# A nanobody against SWR1-complex protein 7

Our target is SWR1-complex protein 7 from Nakaseomyces, possibly a single domain of it: MTESEYSSKVRLLILQILLQHQQSLVMKNKDLDIKKLLVEPVIDIEVMNNCQSNTFLKLNAPTVSKLTVRNLRFLVEEWLSEGIPNVPKEETTIITLANYYYSKRINELEEKELPTIRSEAKELFDRLK

Our starting binder is a nanobody of 122 residues: QVQLVESGGGLVQPGGSLRLSCAASGFTFNDGFMGWYRQAPGKQRELVARFFSDGVTLYADSVKGRFTISGDNAKNTVYLQMNSLKPEDTAVYYCNAFGRPSPYSTRSRRYWGQGTQVTVSS

In silico complex, binder last:
């Protein structure tokens, strides 16, 4: 697995913005098939505007402001193509992929960031004695 | 069949420059991206730079301001100009592409080159 340009937390947020957009489209047009949109999501200027105005993405992935709609489509297609370990490609959707990145983010917090924060808090507390 | 062929690697002193090239064959680059990854011994392969077919570029933080990616879509070729090279830039550099292999393909695929060695040493 190659190291990627965007972290699990960044990818997760982009996928959540995508999912919300697909749900909004289906609410406006009942002829749209949500199951198809989960594997081939609509990525348009509204999606890009939502990504570019998002405060977390501005701070954590400022390069998103440089992307075109077509660039984002290819990046998301790449993530879907990478898939999920031990999951058949036919079962990969923007929902299952988002859940995978969510689990990776939780593991990162539990294995790396939380023990570090606890250790730093303990050191500070000990110094104040 | 799709092939990516890298060239331009070698041995250079710190502060020096190299220019890598990657030519694609069996592949029409209309949509998608090409780019460069690198892998130092004992490390994971990491993104260096990405070139989208519409001209947009992205860079790893470690190379911004020193490396420049460019492309010639008519030749299906990307270039990586590497300036102000440092010993930590020593790695095998891999060309990468993601896109459709023909206009009639319904799926994008990822392709890798064989790699070219870049060594920055006194």
């Amino acid at each position: 697995m190659t190291e990627s340009e965007y972290s699990s937390k960044v990818r997760l947020l982009i996928l959540q913005i995508l999912l919300q957009h697909q749900q909004s489209l289906v609410m406006k047009n009942k002829d749209l098939d949500i199951k198809k949109l989960l594997v081939e999501p609509v990525i348009d200027i509204e999606v890009m505007n939502n990504c570019q105005s998002n405060t977390f993405l501005k701070l954590n992935a400022p390069t998103v402001s440089k992307l075109t709609v077509r660039n984002l489509r290819f990046l998301v297609e790449e993530w879907l193509s990478e898939g999920i370990p031990n999951v058949p490609k036919e079962e990969t959707t923007i929902i299952t992929l988002a859940n995978y990145y969510y689990s990776k983010r939780i593991n990162e917090l539990e294995e790396k960031e939380l023990p570090t924060i606890r250790s730093e808090a303990k050191e500070l507390f000990d110094r104040l004695k | 069949q799709v092939q990516l062929v890298e060239s331009g690697g070698g041995l250079v002193q710190p502060g020096g420059s190299l220019r890598l090239s990657c030519a694609a064959s069996g592949f029409t680059f209309n949509d998608g991206f090409m780019g460069w990854y690198r892998q130092a011994p004992g490390k994971q392969r990491e993104l260096v730079a990405r070139f989208f077919s519409d001209g947009v570029t992205l860079y790893a933080d470690s190379v911004k301001g020193r490396f420049t990616i460019s492309g010639d879509n008519a030749k299906n070729t990307v270039y990586l100009q590497m300036n102000s090279l440092k010993p930590e830039d020593t790695a095998v550099y891999y060309c990468n592409a993601f896109g459709r292999p023909s206009p009639y393909s319904t799926r994008s695929r990822r392709y890798w080159g064989q790699g070219t060695q870049v060594t920055v040493s006194s």

Residues are numbered sequentially along each chain, with no antibody numbering scheme. All the structures and binding effects we discuss are predicted by computer, and none is measured in a laboratory.

The site is largely helical. The target presents Leu67, Asn71, Phe74 and Leu75, flanked by Arg70 and an acidic patch of Glu77, Glu78 and Glu82. At the start, the binder's CDR1 lies by Arg70 and Phe74, its CDR2 covers the region around Asn71, and its CDR3 faces the acidic patch. The framework meets the target's N-terminus.

Each mutant is built on the current lead, meaning the best design so far, and compared with it. Mutations always refer to the binder.

## Across the CDR loops

We begin with p.Asn30Met + p.Asp31Leu + p.Leu58Ile + p.Phe98Glu, and predicted binding is greatly reduced. The mutant cannot be placed reliably on the target, so we reason from the old contacts. The binder's Asn30 has no steady partner, but Asp31 forms a salt bridge with target Arg70, which leucine cannot keep. Binder Leu58 rests against target Glu5, Thr63 and Leu67, and isoleucine changes its shape. Binder Phe98 lies over target Glu77, Glu78 and Ser81, where a glutamate would meet like charges. That repulsion is a plausible culprit, although no mutation is isolated here.

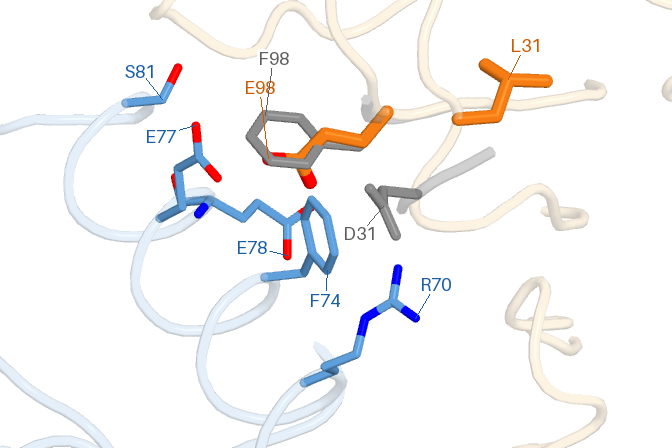
Mutations p.Phe98Glu and p.Asp31Leu are laid onto the earlier pose, with old side chains in gray, new ones in orange, and target Arg70, Phe74, Glu77, Glu78 and Ser81 in blue. Only one of the repeated predictions is pictured each time, with dashes for its possible hydrogen bonds; some don't hold up in repeat predictions, and the text doesn't count them.

With p.Asp31Tyr + p.Phe52His + p.Thr57Gln + p.Phe98His, predicted binding is also sharply reduced, and no dependable pose emerges. Tyrosine removes the charge that binder Asp31 offers to target Arg70, while binder Thr57 only grazes target Lys66 to begin with. Smaller, more polar histidines replace Phe98 and Phe52, the latter nestled against target Leu67, Asn71 and Leu75. Poorer nonpolar packing may contribute, but we cannot apportion the loss. The starting design stays the current lead.

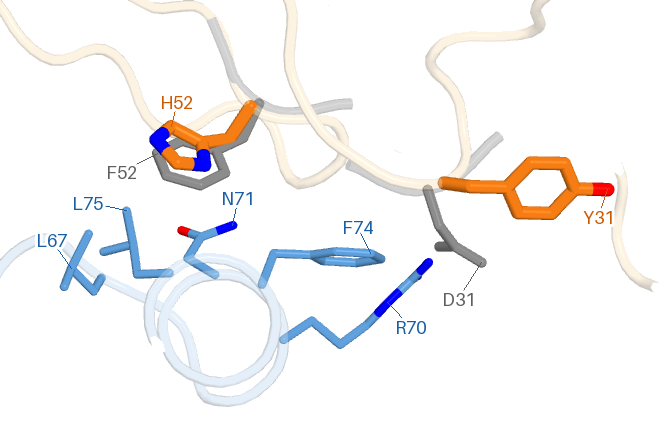
Mutations p.Asp31Tyr and p.Phe52His are laid onto the earlier pose beside target Leu67, Arg70, Asn71, Phe74 and Leu75.

## CDR1 and target Arg70

Next comes p.Asn30Asp, which leaves predicted binding essentially unchanged. The binder's asparagine has no lasting contact, and the aspartate merely brushes target Arg70. An acid near an arginine looks attractive, but no salt bridge appears, and the mutation is not kept.

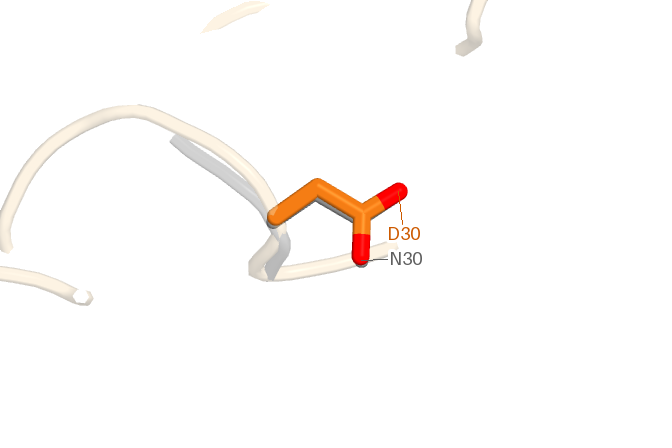
Mutation p.Asn30Asp is shown with no target residue close enough to be drawn.

One position earlier, we try p.Phe29Leu, and predicted binding is improved. Neither side chain makes steady contact with the target, so the changes lie elsewhere. The backbone of binder Asn30 gains a hydrogen bond to target Arg70, and binder Arg100 gains a salt bridge with target Glu77. Meanwhile, binder Asp31 loses its salt bridge with Arg70 and its packing against Phe74, and binder Phe52 leaves target Leu67.

Position 29 often points into the nanobody beneath CDR1, so a smaller hydrophobic residue may let the loops settle differently. This mutant becomes the current lead.

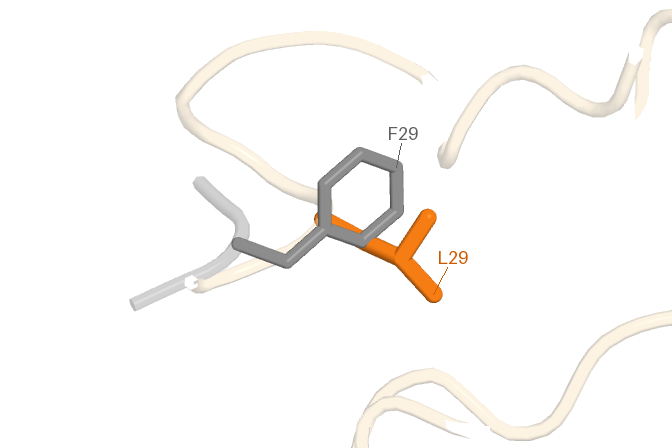
Mutation p.Phe29Leu is shown with no target residue near enough to appear.

On this new background, p.Asn30Glu makes no appreciable difference to predicted binding. Glutamate holds the same backbone hydrogen bond to target Arg70 as asparagine. Since the main chain makes this bond, the side chain presumably matters little. We stay with Asn30.

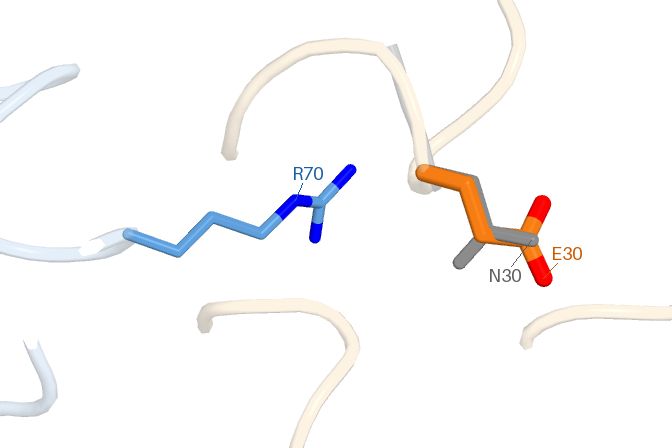
Mutation p.Asn30Glu is shown next to target Arg70.

## Around target Glu77 and Glu78

In CDR3, p.Phe98Tyr greatly reduces predicted binding. The tyrosine still lies against target Glu77, Glu78 and Ser81, and even adds a hydrogen bond to the backbone of Glu77. However, binder Arg100 loses its salt bridge with that same glutamate. The hydroxyl may disturb the local arrangement at a cost that its own bond cannot repay. An added hydrogen bond has to be weighed against what disappears around it.

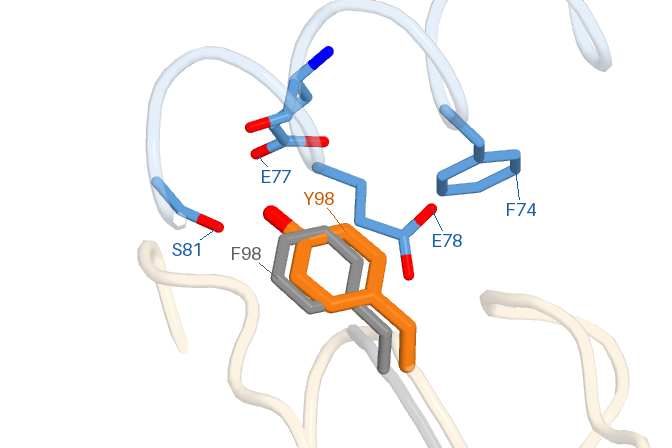
Mutation p.Phe98Tyr is shown with target Phe74, Glu77, Glu78 and Ser81.

For p.Arg50Gly, in CDR2, predicted binding is severely reduced. The binder's arginine forms salt bridges with target Glu5 and Glu78 and leans on Leu75, linking the N-terminal loop to the helical face. Glycine offers neither charge nor reach, and the mutant finds no trustworthy position on the target. Losing that link is the likely explanation.

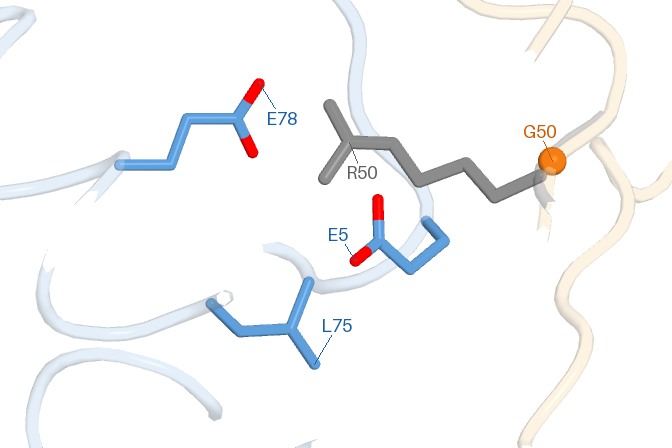
Mutation p.Arg50Gly is laid onto the earlier pose among target Glu5, Leu75 and Glu78.

Back in CDR1, p.Phe33Gln brings a large reduction in predicted binding. The binder's phenylalanine sits against target Phe74 and Glu78, whereas glutamine makes only glancing contact with Glu78. On this background, a flexible polar side chain apparently fails to make up for the lost ring contact. The current lead still carries only p.Phe29Leu.

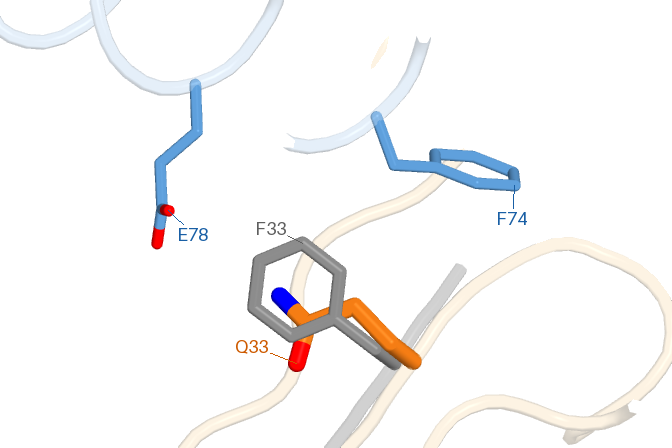
Mutation p.Phe33Gln is shown beside target Phe74 and Glu78.

## CDR2 and target Asn71

Now take p.Phe52Pro + p.Asp54Leu + p.Leu58Tyr + p.Phe98Leu. Predicted binding is heavily reduced, and the pose is too uncertain to read. Proline removes the binder's ring from target Asn71 and Leu75 and constrains the backbone. Leucine cannot reproduce the hydrogen bonds from binder Asp54 to target Thr68 and Asn71. Position 58 grows bulkier, and position 98 loses its flat face. Any of these could account for the result.

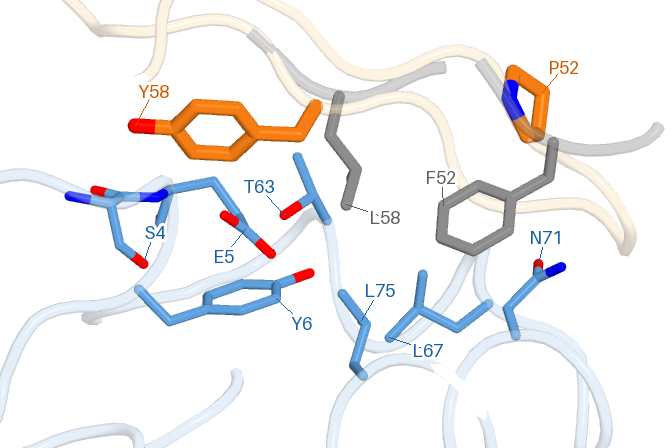
Mutations p.Leu58Tyr and p.Phe52Pro are laid onto the earlier pose near target Glu5, Thr63, Leu67, Asn71 and Leu75.

The single mutation p.Phe52Tyr also leaves predicted binding much reduced. The binder's phenylalanine contacts target Asn71 and Leu75, while tyrosine contacts Leu67 and Asn71. The ring has thus left Leu75, perhaps because that nonpolar spot cannot accommodate a hydroxyl. Contact with the other leucine does not appear to compensate.

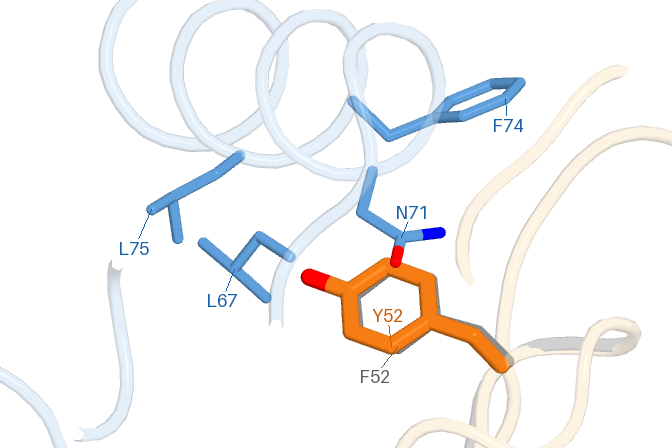
Mutation p.Phe52Tyr is shown with target Leu67, Asn71, Phe74 and Leu75.

With p.Val56Ser, we see a steep reduction in predicted binding. The binder's valine rests against target Asn71, and the serine mutant has no reliable pose. That modest contact hardly explains so large an effect. The branched, nonpolar valine may also help shape CDR2.

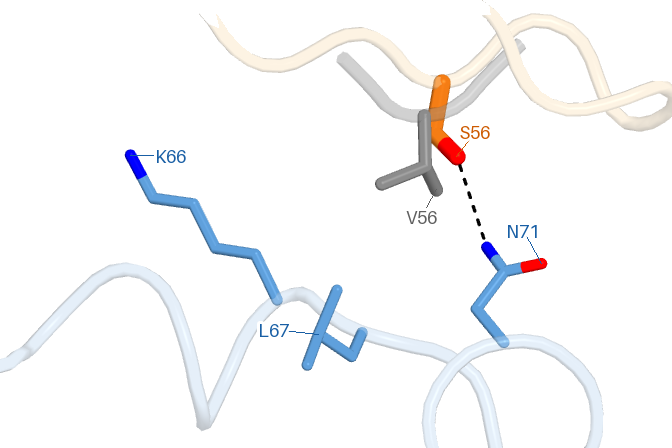
Mutation p.Val56Ser is shown near target Lys66, Leu67 and Asn71.

After p.Asp54Asn, predicted binding is about the same. The binder's aspartate hydrogen-bonds to target Thr68 and Asn71. Asparagine keeps the bond to Asn71, lies against Thr68 and bonds to the backbone of Lys66.

The pose shifts as well. Binder Phe33 reaches target Leu75, and binder Phe52 regains Leu67. Binder Val56 trades target Asn71 for Lys66, and binder Leu58 lets go of Glu5 and Leu67. Gains and losses seem to balance, suggesting that position 54 can do without its charge if it still makes hydrogen bonds. The current lead keeps Asp54.

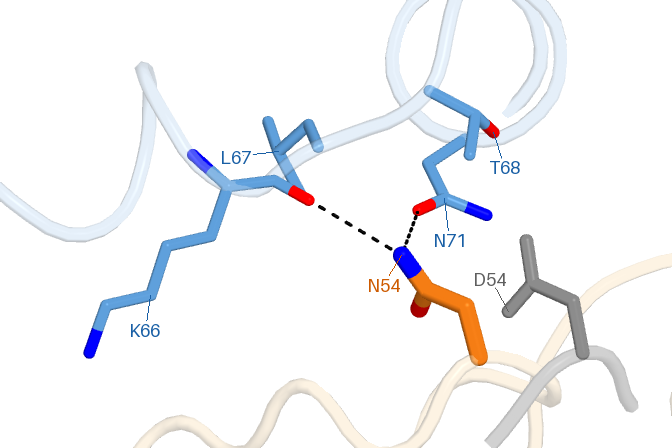
Mutation p.Asp54Asn is shown with target Lys66, Leu67, Thr68 and Asn71.

## CDR1 and CDR3 along the helical face

We return to CDR1 with p.Asn30Arg, and predicted binding is effectively unchanged. The backbone hydrogen bond to target Arg70 persists even with a positive side chain. Acidic, neutral and basic residues all fare alike at binder position 30, as we would expect of a main-chain contact. Asparagine stays.

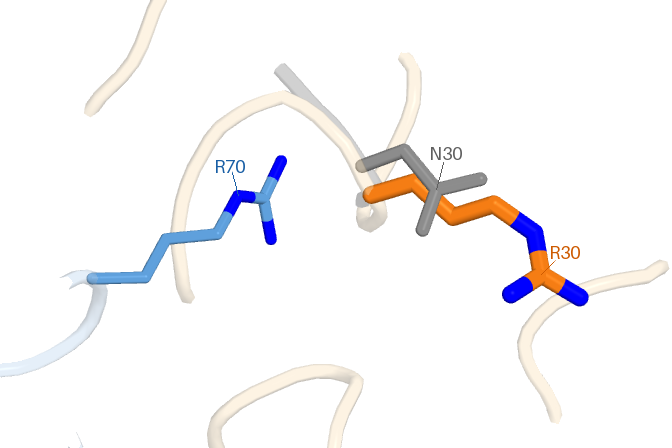
Mutation p.Asn30Arg is shown beside target Arg70.

The combination p.Asp31Arg + p.Phe33Thr + p.Ser108Gly + p.Arg109Asp gives improved predicted binding. Binder position 31 only skims target Arg70 and Phe74, before and after, and position 109 has no steady partner in either form. Thr33 gives up the phenylalanine's packing, retaining a faint touch on target Phe74, but binder Phe52 now settles against that residue. At position 108, glycine replaces serine's hydrogen bond and packing with a backbone hydrogen bond to target Glu77.

Threonine may leave room for Phe52, and glycine may help CDR3 present its backbone, though neither can be credited alone. Despite the glutamine result, position 33 need not be aromatic in this setting. All four mutations enter the current lead.

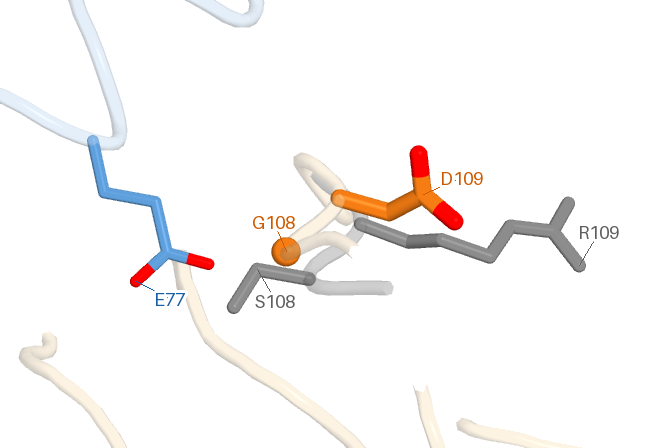
Mutations p.Ser108Gly and p.Arg109Asp are shown with target Glu77.

From there, p.Thr28Ser + p.Thr33Phe + p.Gly55Asp + p.Gly108Ser reduces predicted binding. Binder positions 28 and 55 make no lasting target contact before or after. The restored Phe33 again lies against target Phe74 and Glu78, and Ser108 hydrogen-bonds to Glu77 in place of glycine's backbone. The loss fits a preference for Thr33 or Gly108, but replacing Gly55 could equally strain the CDR2 turn. We keep none of these mutations.

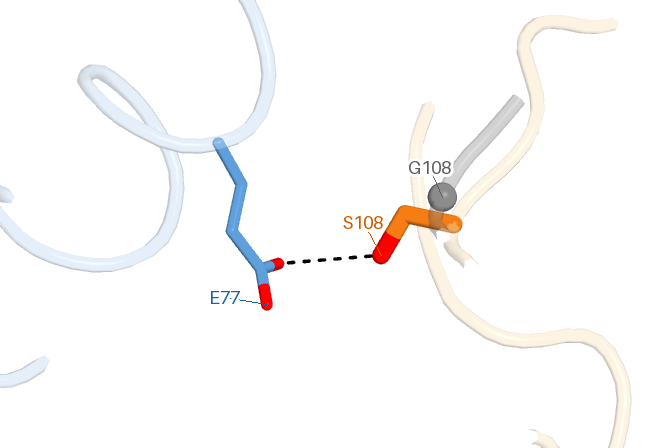
Mutation p.Gly108Ser is shown next to target Glu77.

## CDR2 and its neighbors

On its own, p.Phe52His leaves predicted binding drastically reduced. In the current lead, the phenylalanine contacts target Asn71, Phe74 and Leu75. Histidine contacts only Leu67, and the pose moves. Binder Ser53 gains a hydrogen bond to target Asn71, and binder Tyr37 meets Met1. Binder Leu47 now rests against target Glu3, but loses its backbone hydrogen bond to that residue and its packing with Ser4 and Glu5. Like tyrosine, histidine adds polarity and leaves Leu75, which suggests that this spot prefers a purely nonpolar ring.

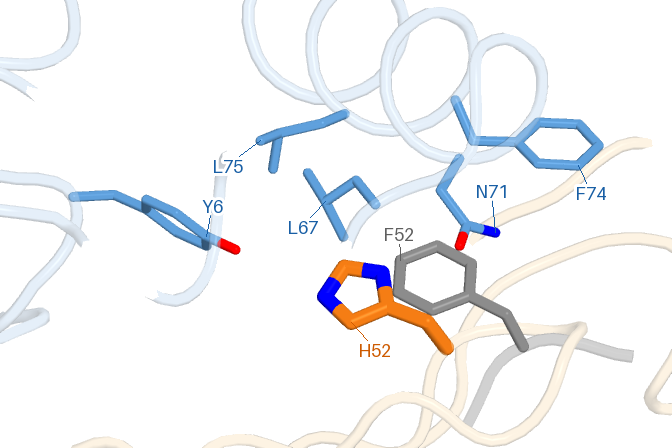
Mutation p.Phe52His is shown with target Tyr6, Leu67, Asn71, Phe74 and Leu75.

For p.Arg50Ser + p.Leu58Tyr + p.Arg100Gln + p.Gly108Ala, predicted binding is again greatly reduced, with no credible pose. The mutant removes the charges that pair binder Arg50 with target Glu5 and Glu78, and binder Arg100 with Glu77. It also enlarges position 58 beside target Glu5, Thr63 and Leu67, and adds a methyl group where the Gly108 backbone bonds to Glu77. The earlier glycine mutant makes the loss of Arg50 a strong suspect, but the others may contribute.

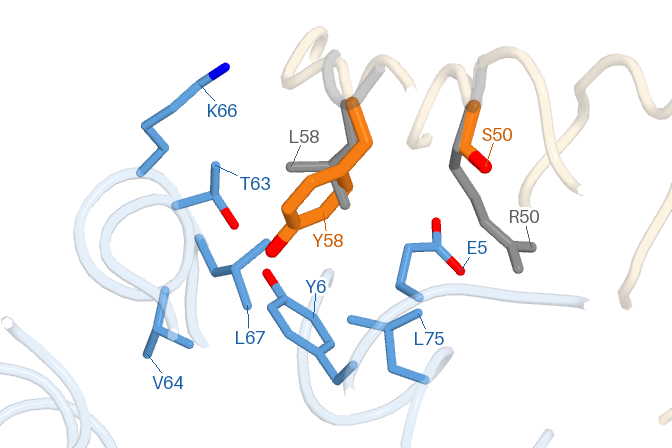
Mutations p.Leu58Tyr and p.Arg50Ser are laid onto the earlier pose near target Glu5, Tyr6, Thr63, Leu67 and Leu75.

## The whole interface

The best design overall carries p.Phe29Leu + p.Asp31Arg + p.Phe33Thr + p.Ser108Gly + p.Arg109Asp. Its predicted binding is greatly improved over the start, and its interface is modelled with confidence.

Here is its sequence: QVQLVESGGGLVQPGGSLRLSCAASGFTLNRGTMGWYRQAPGKQRELVARFFSDGVTLYADSVKGRFTISGDNAKNTVYLQMNSLKPEDTAVYYCNAFGRPSPYSTRGDRYWGQGTQVTVSS

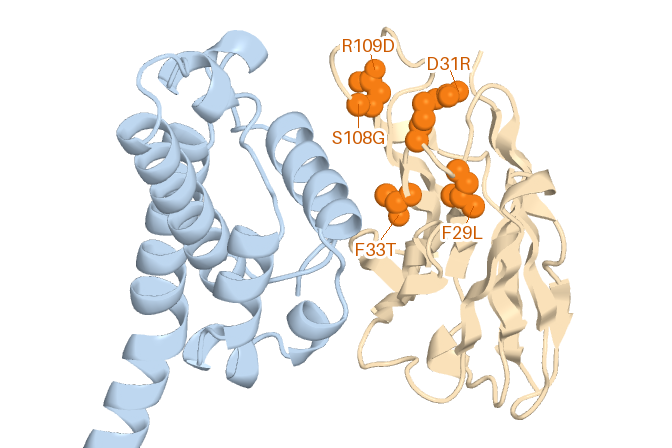
The final complex is shown with the target in pale blue, the binder in pale orange, and side chains that differ from the start as orange spheres.

So what does this target want? The predictions favor positive charge facing its glutamates: binder Arg50 between Glu5 and Glu78, Arg100 at Glu77, and Arg110 at Glu78. Of these, only Arg50 is tested alone. They also favor phenylalanine at binder position 52, against target Asn71, Phe74 and Leu75, and at position 98, over Glu77, Glu78 and Ser81.

Around these anchors, the preferred design keeps nonpolar Val56 and Leu58, and position 54 accepts aspartate or asparagine for hydrogen bonding to target Asn71. Binder Ser53 bonds to target Arg70 and Tyr37 to Ser4, while the binder's backbone at positions 30, 47, 57 and 108 meets target Arg70, Glu3, Lys66 and Glu77, respectively. Leucine is favored at position 29, probably for loop shape, and position 30 is tolerant. Arg31, Thr33, Gly108 and Asp109 are supported only as a set.

The predictions argue against stripping away Arg50, adding a hydroxyl to either anchoring phenylalanine, or placing histidine at 52, serine at 56 or glutamine at 33. Even a conservative substitution should be judged by what it does to the neighboring contacts.